# Mutating an antibody Fv against ApaG

The target was protein ApaG from *Shewanella pealeana*.

Target sequence: MNQLAASVSVDVQTAYIETQSSPDEDKYLFSYTITISNLSNEAITLKSRHWCITDADGRKSEVHGTGVVGETPTIKPNSSYEYTSGTVLETPLGVMEGSYTMVDSDGNEFEAPISAFRLSIPGLLH

Starting Fv, numbered sequentially along each chain: VH: QVQLVQSGAEVKKPGASVKVSCKASGYNLKFSRIHWVRQAPGQGLEWMGYIDFHNGNTKYHQNFKDRVTMTRDTSISTAYMELSRLRSDDTAVYYCARSFFIHDEIIPAAYWGQGTTVTVSS VL: DIVMSQSPSSLSASVGDRVTITCKSSQSLPSSYDGDYYLAWYQQKPGKSPKLLIYWASRRASGVPDRFSGSGSGTDFTLTISSLQPEDFATYYCQQDDGYVTFGQGTKLEIK

Predicted starting complex, target first:
Amino acid sequence: MNQLAASVSVDVQTAYIETQSSPDEDKYLFSYTITISNLSNEAITLKSRHWCITDADGRKSEVHGTGVVGETPTIKPNSSYEYTSGTVLETPLGVMEGSYTMVDSDGNEFEAPISAFRLSIPGLLH
Amino acid sequence: QVQLVQSGAEVKKPGASVKVSCKASGYNLKFSRIHWVRQAPGQGLEWMGYIDFHNGNTKYHQNFKDRVTMTRDTSISTAYMELSRLRSDDTAVYYCARSFFIHDEIIPAAYWGQGTTVTVSS
Amino acid sequence: DIVMSQSPSSLSASVGDRVTITCKSSQSLPSSYDGDYYLAWYQQKPGKSPKLLIYWASRRASGVPDRFSGSGSGTDFTLTISSLQPEDFATYYCQQDDGYVTFGQGTKLEIK
């Protein structure tokens, strides 16, 4: 693991968006709010992201793209960047995981992993 | 069904201000970006800026940054655009439009408000 | 600011014609790993709000007829109507979004 990658913390909060979901059509909308914290002593810039989304039936989707939400933010030392995005699953439960490609102050690329997180409608546990 | 309903037409004098509202019904604006776009008579679409509904962060087009303020009230799912020091060339239809994000990608606005006509005359 | 230049500014065509409208950006628009661009096409009829036709340069929005298609990359983008219908009389706008939105000046399409 790159030393700098270990200094990047990725925290995720999720929510089910019931009012914009259509369970009768197997459409479940979730939001995810990402907080990326730079715990290192140098600036890092988010260049791109990669998502892997797995639903409850085991269907997998992959997404790659430049930046996040139209931005390639530079995160100063001991600072954070927060954004919110969404995903639509065909099942009421699923998992997202992935990575960000970051650039350090010297222009070198490294990967910051995004640990798997669950997307679930309320009340799936009895 | 997504709807953006804007406030009614306004007639203003030069030097005044106008505040246009944009109320959402039938959906959650929490992670939405609300754009304001105007169109002068016989002219094209002119982007004025946006507000991110969840945190209130704004970005304004340079031509408007000194005169425009965009706000929102999360309790009533409403965004506002206020334009000050009005001039006759601010006469236009003002639209609100919602974009949002899926898998961190921009989804451009599929639904627009009906438009609010602002007439500035001496 | 990225400037979006449309061509032509106006045109007249007959029902059944194939129509092509182009949009050029002043800078190369970024592409995703999958090649998608934040480039959209809108249709606007007199007195109405704009209607989204195409997003990400080539994806048709929900409910948009198959005769509408988008293509392009880098700086050059095209909207094509393969067989013009009477209801396609409108003004068409391209739009880019890199966090700062720019519209083309519009193309007025008149049906003969």

All structures and binding effects here came from computational predictions of the complex, not from measurements.

## Round 1: heavy-chain F101R + I102R + D104W

In CDR-H3, F101 rested on target V69 and S85, I102 touched target G86, and D104 hydrogen-bonded to target Y32, W51, Y83 and S85. The mutant was far less likely to bind, by the model, so the starting design remained the reference, the best so far.

No reliable pose emerged. Losing the aspartate's bonds while adding bulk and positive charge near target R49 was a plausible cause.

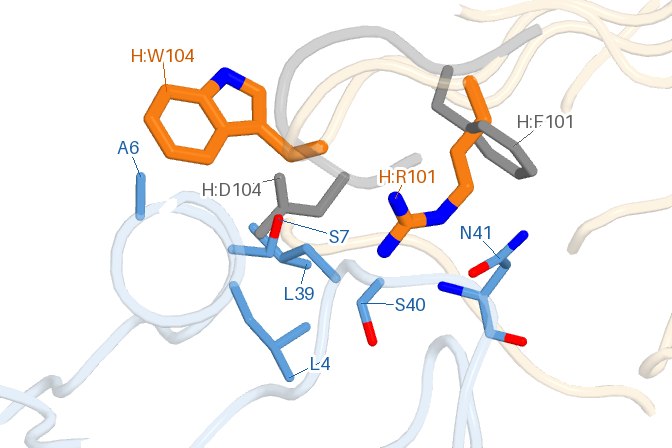
Heavy-chain D104W and F101R near target L4, S7 and L39, with the old binder overlaid on the new pose (old side chains gray, new orange, target blue). Throughout, dashed lines are the polar contacts of just the one model drawn; only those that persist from model to model count as bonds in the text.

## Round 2: heavy-chain N28S + H103D + E105D

N28 made a backbone hydrogen bond to target Q20, H103 lay against target I53, V63 and T87, and E105 formed a salt bridge with target R49. These mutations were expected to enhance affinity slightly, and this became the reference.

The Q20 bond and salt bridge survived, while D103 packed less but still hydrogen-bonded to T87. Extra negative charge near R49 may have helped.

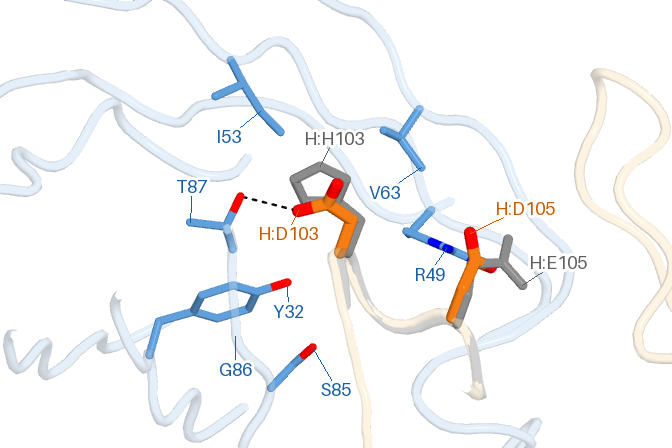
Heavy-chain H103D and E105D with target R49, V63 and T87.

## Round 3: heavy-chain I102H + D103R + D104I

I102 touched target G86, D103 bonded to target T87, and D104 to target Y32, W51 and Y83. By the model, binding became far less likely.

The complex could not be placed confidently. Isoleucine cannot make side-chain hydrogen bonds, and arginine may have repelled target R49.

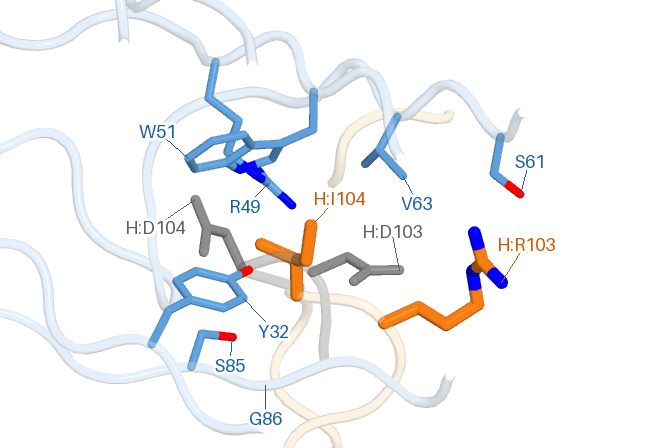
Heavy-chain D104I and D103R with target Y32, R49 and W51.

## Round 4: heavy-chain S28I + D103G + I106V

S28 bonded to target Q20, D103 met target V63 and T87, and I106 covered target G70. This set was expected to reduce affinity.

I28 lost Q20, V106 shifted to target V69, and G103 kept only backbone bonds. Glycine may also have loosened the loop.

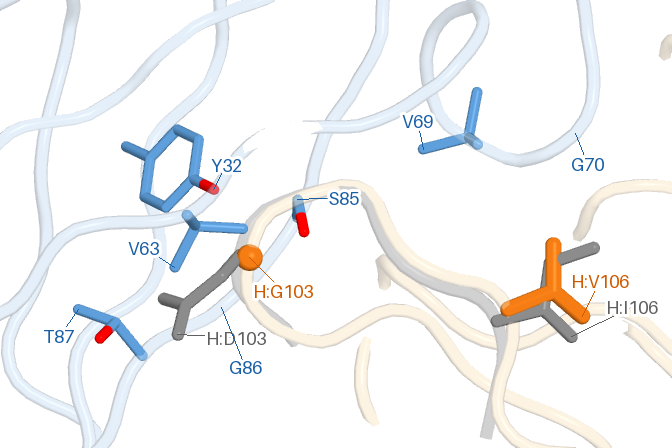
Heavy-chain D103G and I106V with target V63, V69, G70 and T87.

## Round 5: heavy-chain F101I + D104H

F101 made backbone bonds to target S85 and G86, while D104 sat among target Y32, R49, W51 and Y83. The pair was expected to reduce affinity sharply.

I101 lost those backbone bonds, although H104 still hydrogen-bonded to the aromatic residues. Possibly the pocket needed an acid, the backbone pairing mattered, or both.

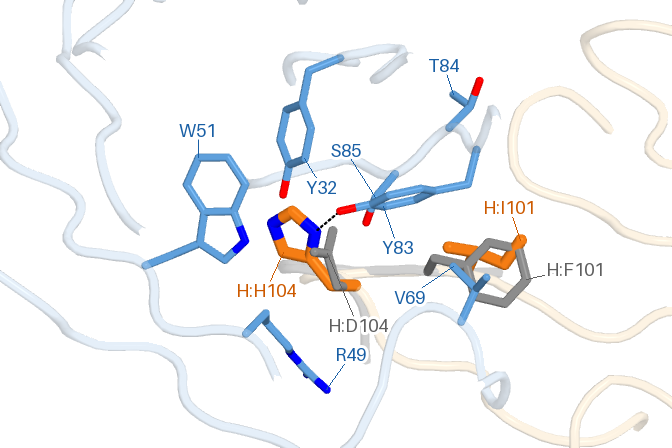
Heavy-chain D104H and F101I with target Y32, W51, V69 and Y83.

## Round 6: heavy-chain S28N + light-chain Y33S + D34N

Heavy-chain S28 bonded to target Q20. Light-chain Y33 packed against and backbone-paired with target H64, which light-chain D34 only grazed. Expected affinity hardly changed, and the reference stayed.

Neither asparagine held a contact, and S33 merely brushed the target. New contacts from heavy-chain Y27 and H54 may have compensated.

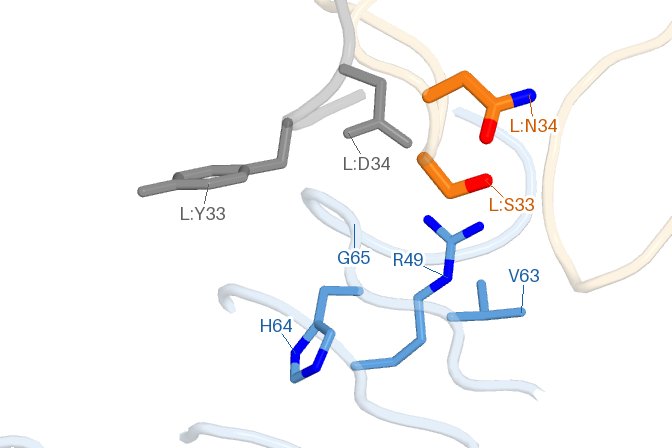
Light-chain Y33S and D34N near target V63 and H64, with the old binder overlaid on the new pose.

## Round 7: heavy-chain S28L + D103L + D104Y

S28 contacted target Q20, and the aspartates bonded to target T87 and the aromatic pocket. The model rated this variant far less likely to bind.

It found no dependable pose. Both acids were gone, and tyrosine was probably too large for the pocket.

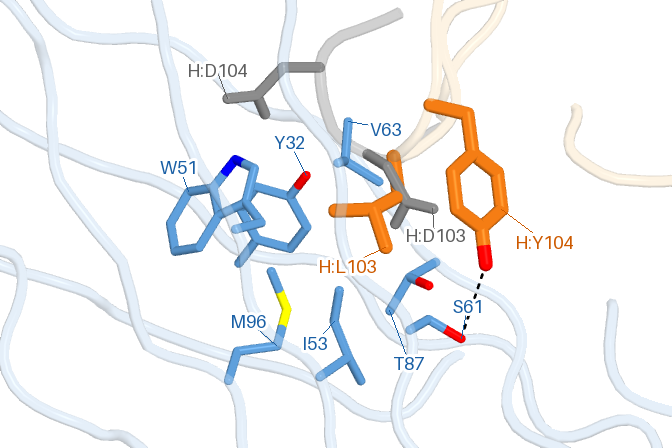
Heavy-chain D103L and D104Y with target Y32, W51 and I53.

## Round 8: heavy-chain F101T + D104F + light-chain Y38Q

Heavy-chain F101 lay on target V69 and S85, heavy-chain D104 filled the pocket, and light-chain Y38 skimmed target R49. A large reduction in affinity was expected.

The binding geometry was uncertain. Phenylalanine offers neither charge nor hydrogen-bonding groups, which likely suited the pocket poorly despite its aromatic lining.

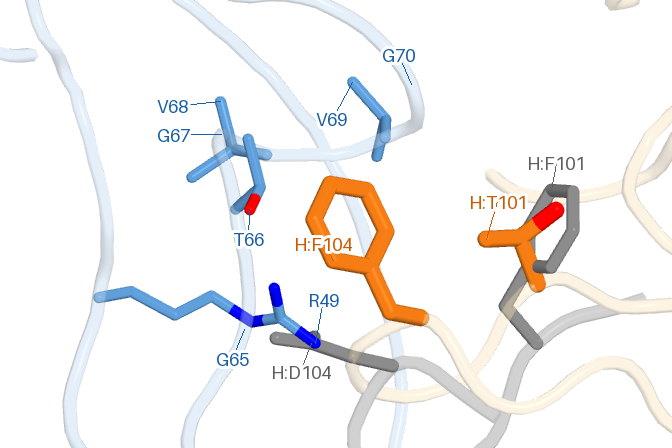
Heavy-chain D104F and F101T near target R49, V68 and V69, with the old binder overlaid on the new pose.

## Round 9: heavy-chain F101Y + D103K + light-chain S31Y

Heavy-chain F101 touched target V69 and S85, heavy-chain D103 bonded to target T87, and light-chain S31 grazed target G65 and T66. Binding was less likely, by the model.

Y101 preserved the old contacts and Y31 gained backbone bonds to T66, but K103 lost T87. The charge reversal near target R49 was the likeliest culprit.

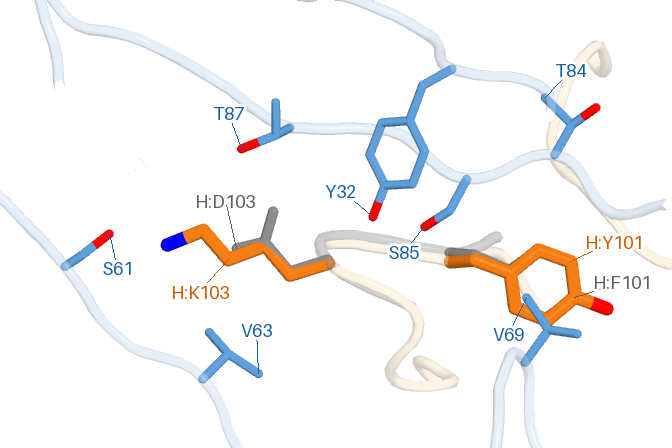
Heavy-chain D103K and F101Y with target V63, V69 and T87.

## Round 10: heavy-chain Y27N + D103H + light-chain G99H

Heavy-chain Y27 leaned on target Q20, heavy-chain D103 on target V63, and light-chain G99 just reached target G70. The combination was expected to reduce affinity.

N27 retained Q20, H99 made no lasting contact, and H103 regained packing on target I53 and T87. As in round 2, charge seemed more useful than packing at 103, though neither round isolated it.

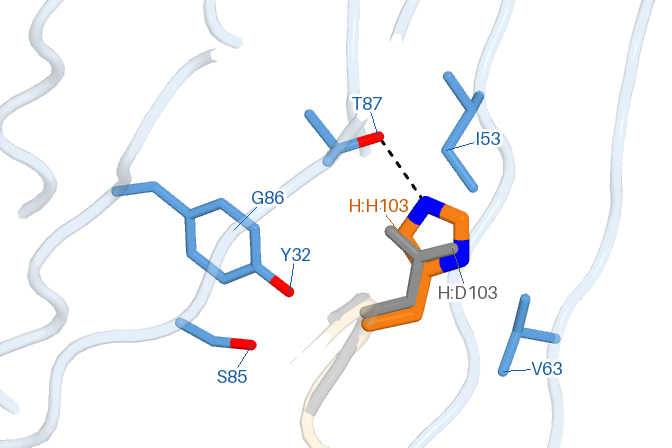
Heavy-chain D103H with target I53, V63 and T87.

## Round 11: heavy-chain F31H + D104W + light-chain S32L

Heavy-chain F31 covered target L29, S31 and T84 through G86, heavy-chain D104 occupied the pocket, and light-chain S32 brushed target H64 and G65. The model made this design far less likely to bind.

As with the earlier D104W, no trustworthy pose appeared, suggesting that tryptophan did not fit.

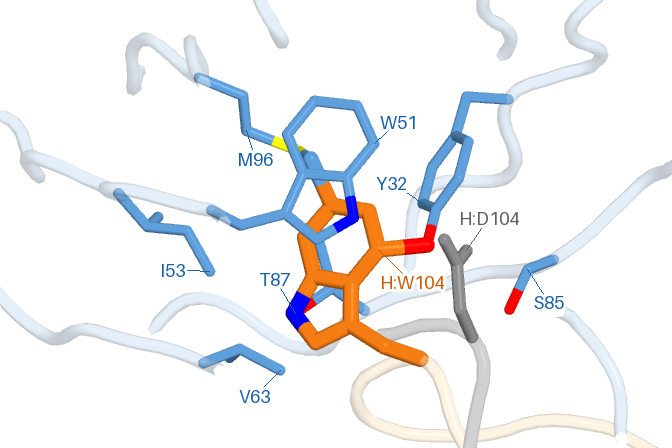
Heavy-chain D104W with target Y32, W51 and I53.

## Round 12: heavy-chain R98L + F101H + light-chain S32N

Heavy-chain F101 sat on target V69 and S85, while heavy-chain R98 and light-chain S32 grazed target Q20 and H64, respectively. Reduced affinity was expected.

H101 kept its contacts and added a bond to the target T84 backbone, L98 held no contact, and N32 stayed marginal. The contacts did not explain the decline.

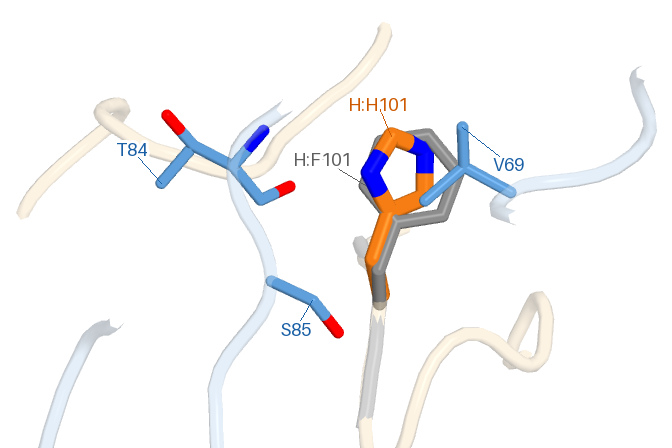
Heavy-chain F101H with target V69, T84 and S85.

## Round 13: heavy-chain K30I + light-chain S31E + Y33S

Heavy-chain K30 lightly touched target A15, S31 and T84. Light-chain S31 skimmed target G65 and T66, and light-chain Y33 engaged target H64. Together the mutations were expected to enhance affinity, making this the reference.

None of the new residues made firm contact. Heavy-chain D52 no longer sat close to the like-charged target E71, but that had also happened in rounds without a gain, so the reason remained unclear.

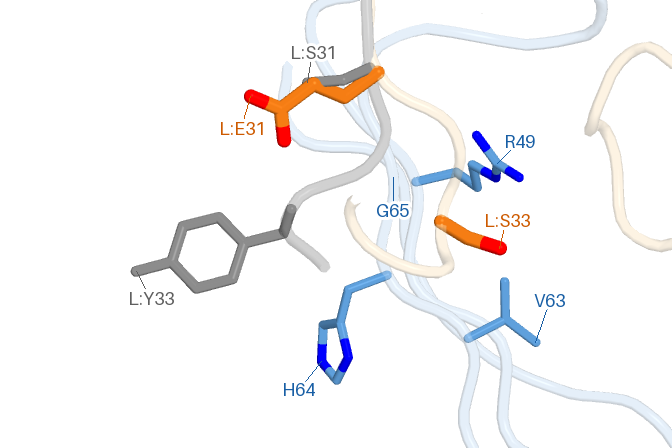
Light-chain Y33S and S31E near target H64 and G65, with the old binder overlaid on the new pose.

## Round 14: heavy-chain D103E + D105E + light-chain A61E

Heavy-chain D103 bonded to target T87, heavy-chain D105 paired with target R49, and light-chain A61 had no stable contact. By the model, the variant was less likely to bind.

Both heavy-chain glutamates kept those interactions and added packing, while E61 stayed unengaged. The contacts showed no clear defect, although longer side chains may cost more to immobilize.

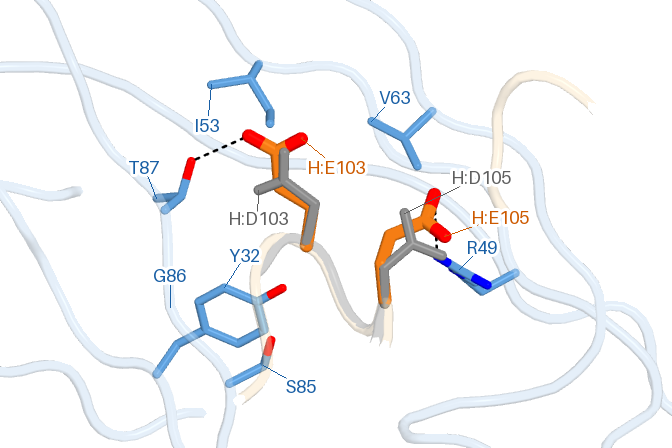
Heavy-chain D103E and D105E with target R49, I53 and T87.

## Round 15: heavy-chain Y27E + N55K + D104E

Y27 touched target Q20, N55 grazed target E82, and D104 held the pocket. Binding was about equally likely, by the model, and the reference was kept.

E27 retained Q20, and K55 bonded to the E82 backbone. E104 preserved the bonds to target Y32, W51 and Y83 and formed a salt bridge with target R49. Keeping a carboxylate probably made this substitution tolerable.

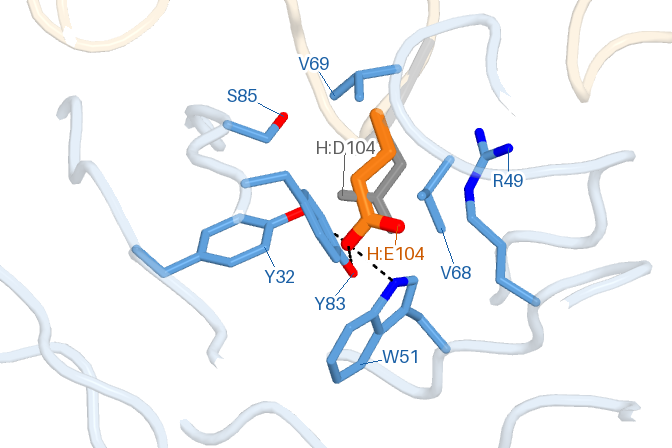
Heavy-chain D104E with target Y32, R49, W51 and Y83.

## Round 16: heavy-chain F31N + I102T + D105E

F31 lay across target L29, S31, T84 and S85, I102 met target G86, and D105 paired with target R49. The changes were expected to reduce affinity.

E105 kept the salt bridge, but N31 packed only on S85 and T102 scarcely reached the surface. Heavy-chain F101 and D103 also lost backbone bonds to S85. Reduced nonpolar packing was a likely cause.

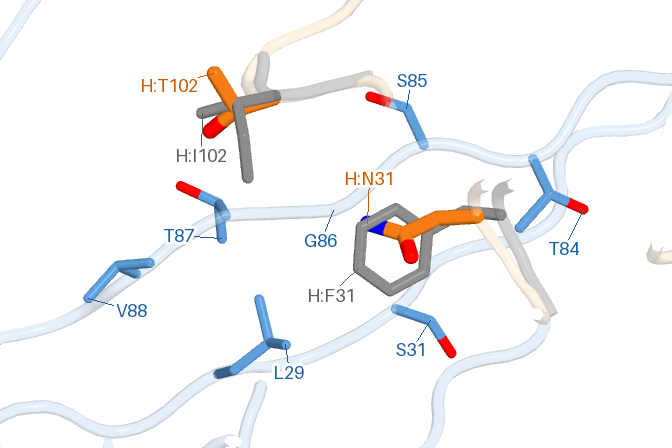
Heavy-chain F31N and I102T with target L29, S85 and G86.

## Round 17: heavy-chain F31I + light-chain R59T

Heavy-chain F31 covered the patch around target L29 and S31, while light-chain R59 had no consistent contact. This design was more likely to bind, by the model, and became the reference.

I31 kept target L29, S31 and S85 and traded target T84 for G86. A branched hydrophobe may have fitted better, although T59, still without contact, could have contributed indirectly.

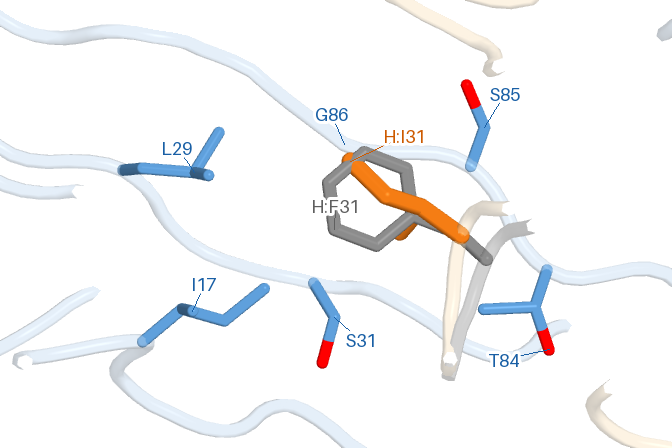
Heavy-chain F31I with target L29, S31, S85 and G86.

## Round 18: heavy-chain H54S + light-chain D34N + D36N

Heavy-chain H54 hydrogen-bonded to target E82 and T84 and rested on target Y83. Neither light-chain aspartate held a contact. Expected affinity was essentially unchanged, so the reference stood.

S54 kept only T84. A backbone bond from N34 to target H64 and a salt bridge from heavy-chain K59 to target E71 perhaps offset that loss.

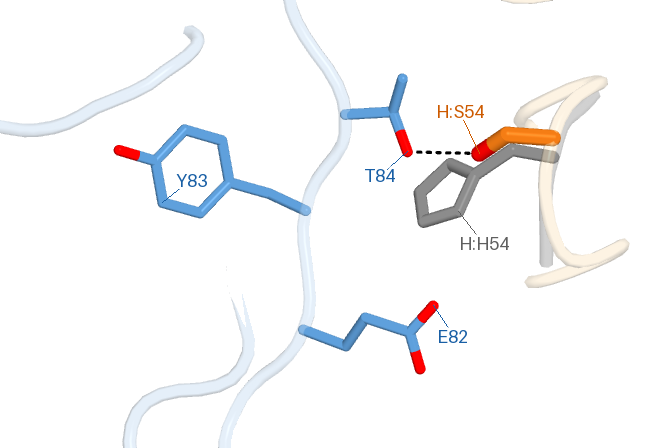
Heavy-chain H54S with target E82, Y83 and T84.

## Round 19: heavy-chain H54K + light-chain S33L

Heavy-chain H54 engaged target E82 through T84, and light-chain S33 brushed the area around target H64. The model found binding about as likely as before, and the mutations were not kept.

K54 only packed on T84 and L33 lost touch, while light-chain D34 and D36 picked up target H64 and R49, respectively. These peripheral contacts appeared interchangeable.

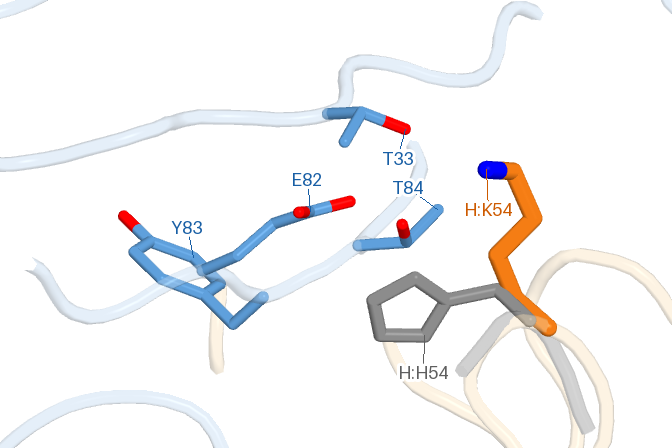
Heavy-chain H54K with target T33, E82 and T84.

## The final design

The best design came from round 17 and was far more likely to bind than the start, by the model. It carried heavy-chain N28S + K30I + F31I + H103D + E105D and light-chain S31E + Y33S + R59T.

Final sequence: VH: QVQLVQSGAEVKKPGASVKVSCKASGYSLIISRIHWVRQAPGQGLEWMGYIDFHNGNTKYHQNFKDRVTMTRDTSISTAYMELSRLRSDDTAVYYCARSFFIDDDIIPAAYWGQGTTVTVSS VL: DIVMSQSPSSLSASVGDRVTITCKSSQSLPESSDGDYYLAWYQQKPGKSPKLLIYWASTRASGVPDRFSGSGSGTDFTLTISSLQPEDFATYYCQQDDGYVTFGQGTKLEIK

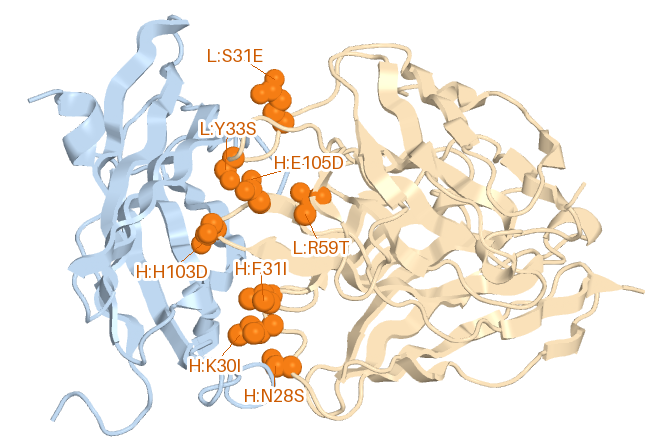
The whole final complex, with the target pale blue, the binder pale orange and side chains differing from the start as orange spheres.

## What the predictions favored against ApaG

Heavy-chain CDR-H3 carried the interface. The predictions favored an acid at 104, bonded to target Y32, W51 and Y83 beside R49. Glutamate appeared tolerable, but every design with an aromatic residue, histidine or isoleucine there fared far worse. Short acids were preferred at heavy-chain 103 and 105, facing target T87 and R49.

Around that acidic core, the model favored nonpolar packing: heavy-chain F101 on target V69, its backbone paired with target G86, heavy-chain I102 on G86, and heavy-chain I31 on target L29 and S31. Heavy-chain 54 and light-chain CDR-L1 were more permissive.

The changes to avoid were removing the acid at heavy-chain 104, placing a positive charge or glycine at 103, and making 31 or 102 polar. Because every round combined mutations, these preferences were inferred from patterns across rounds.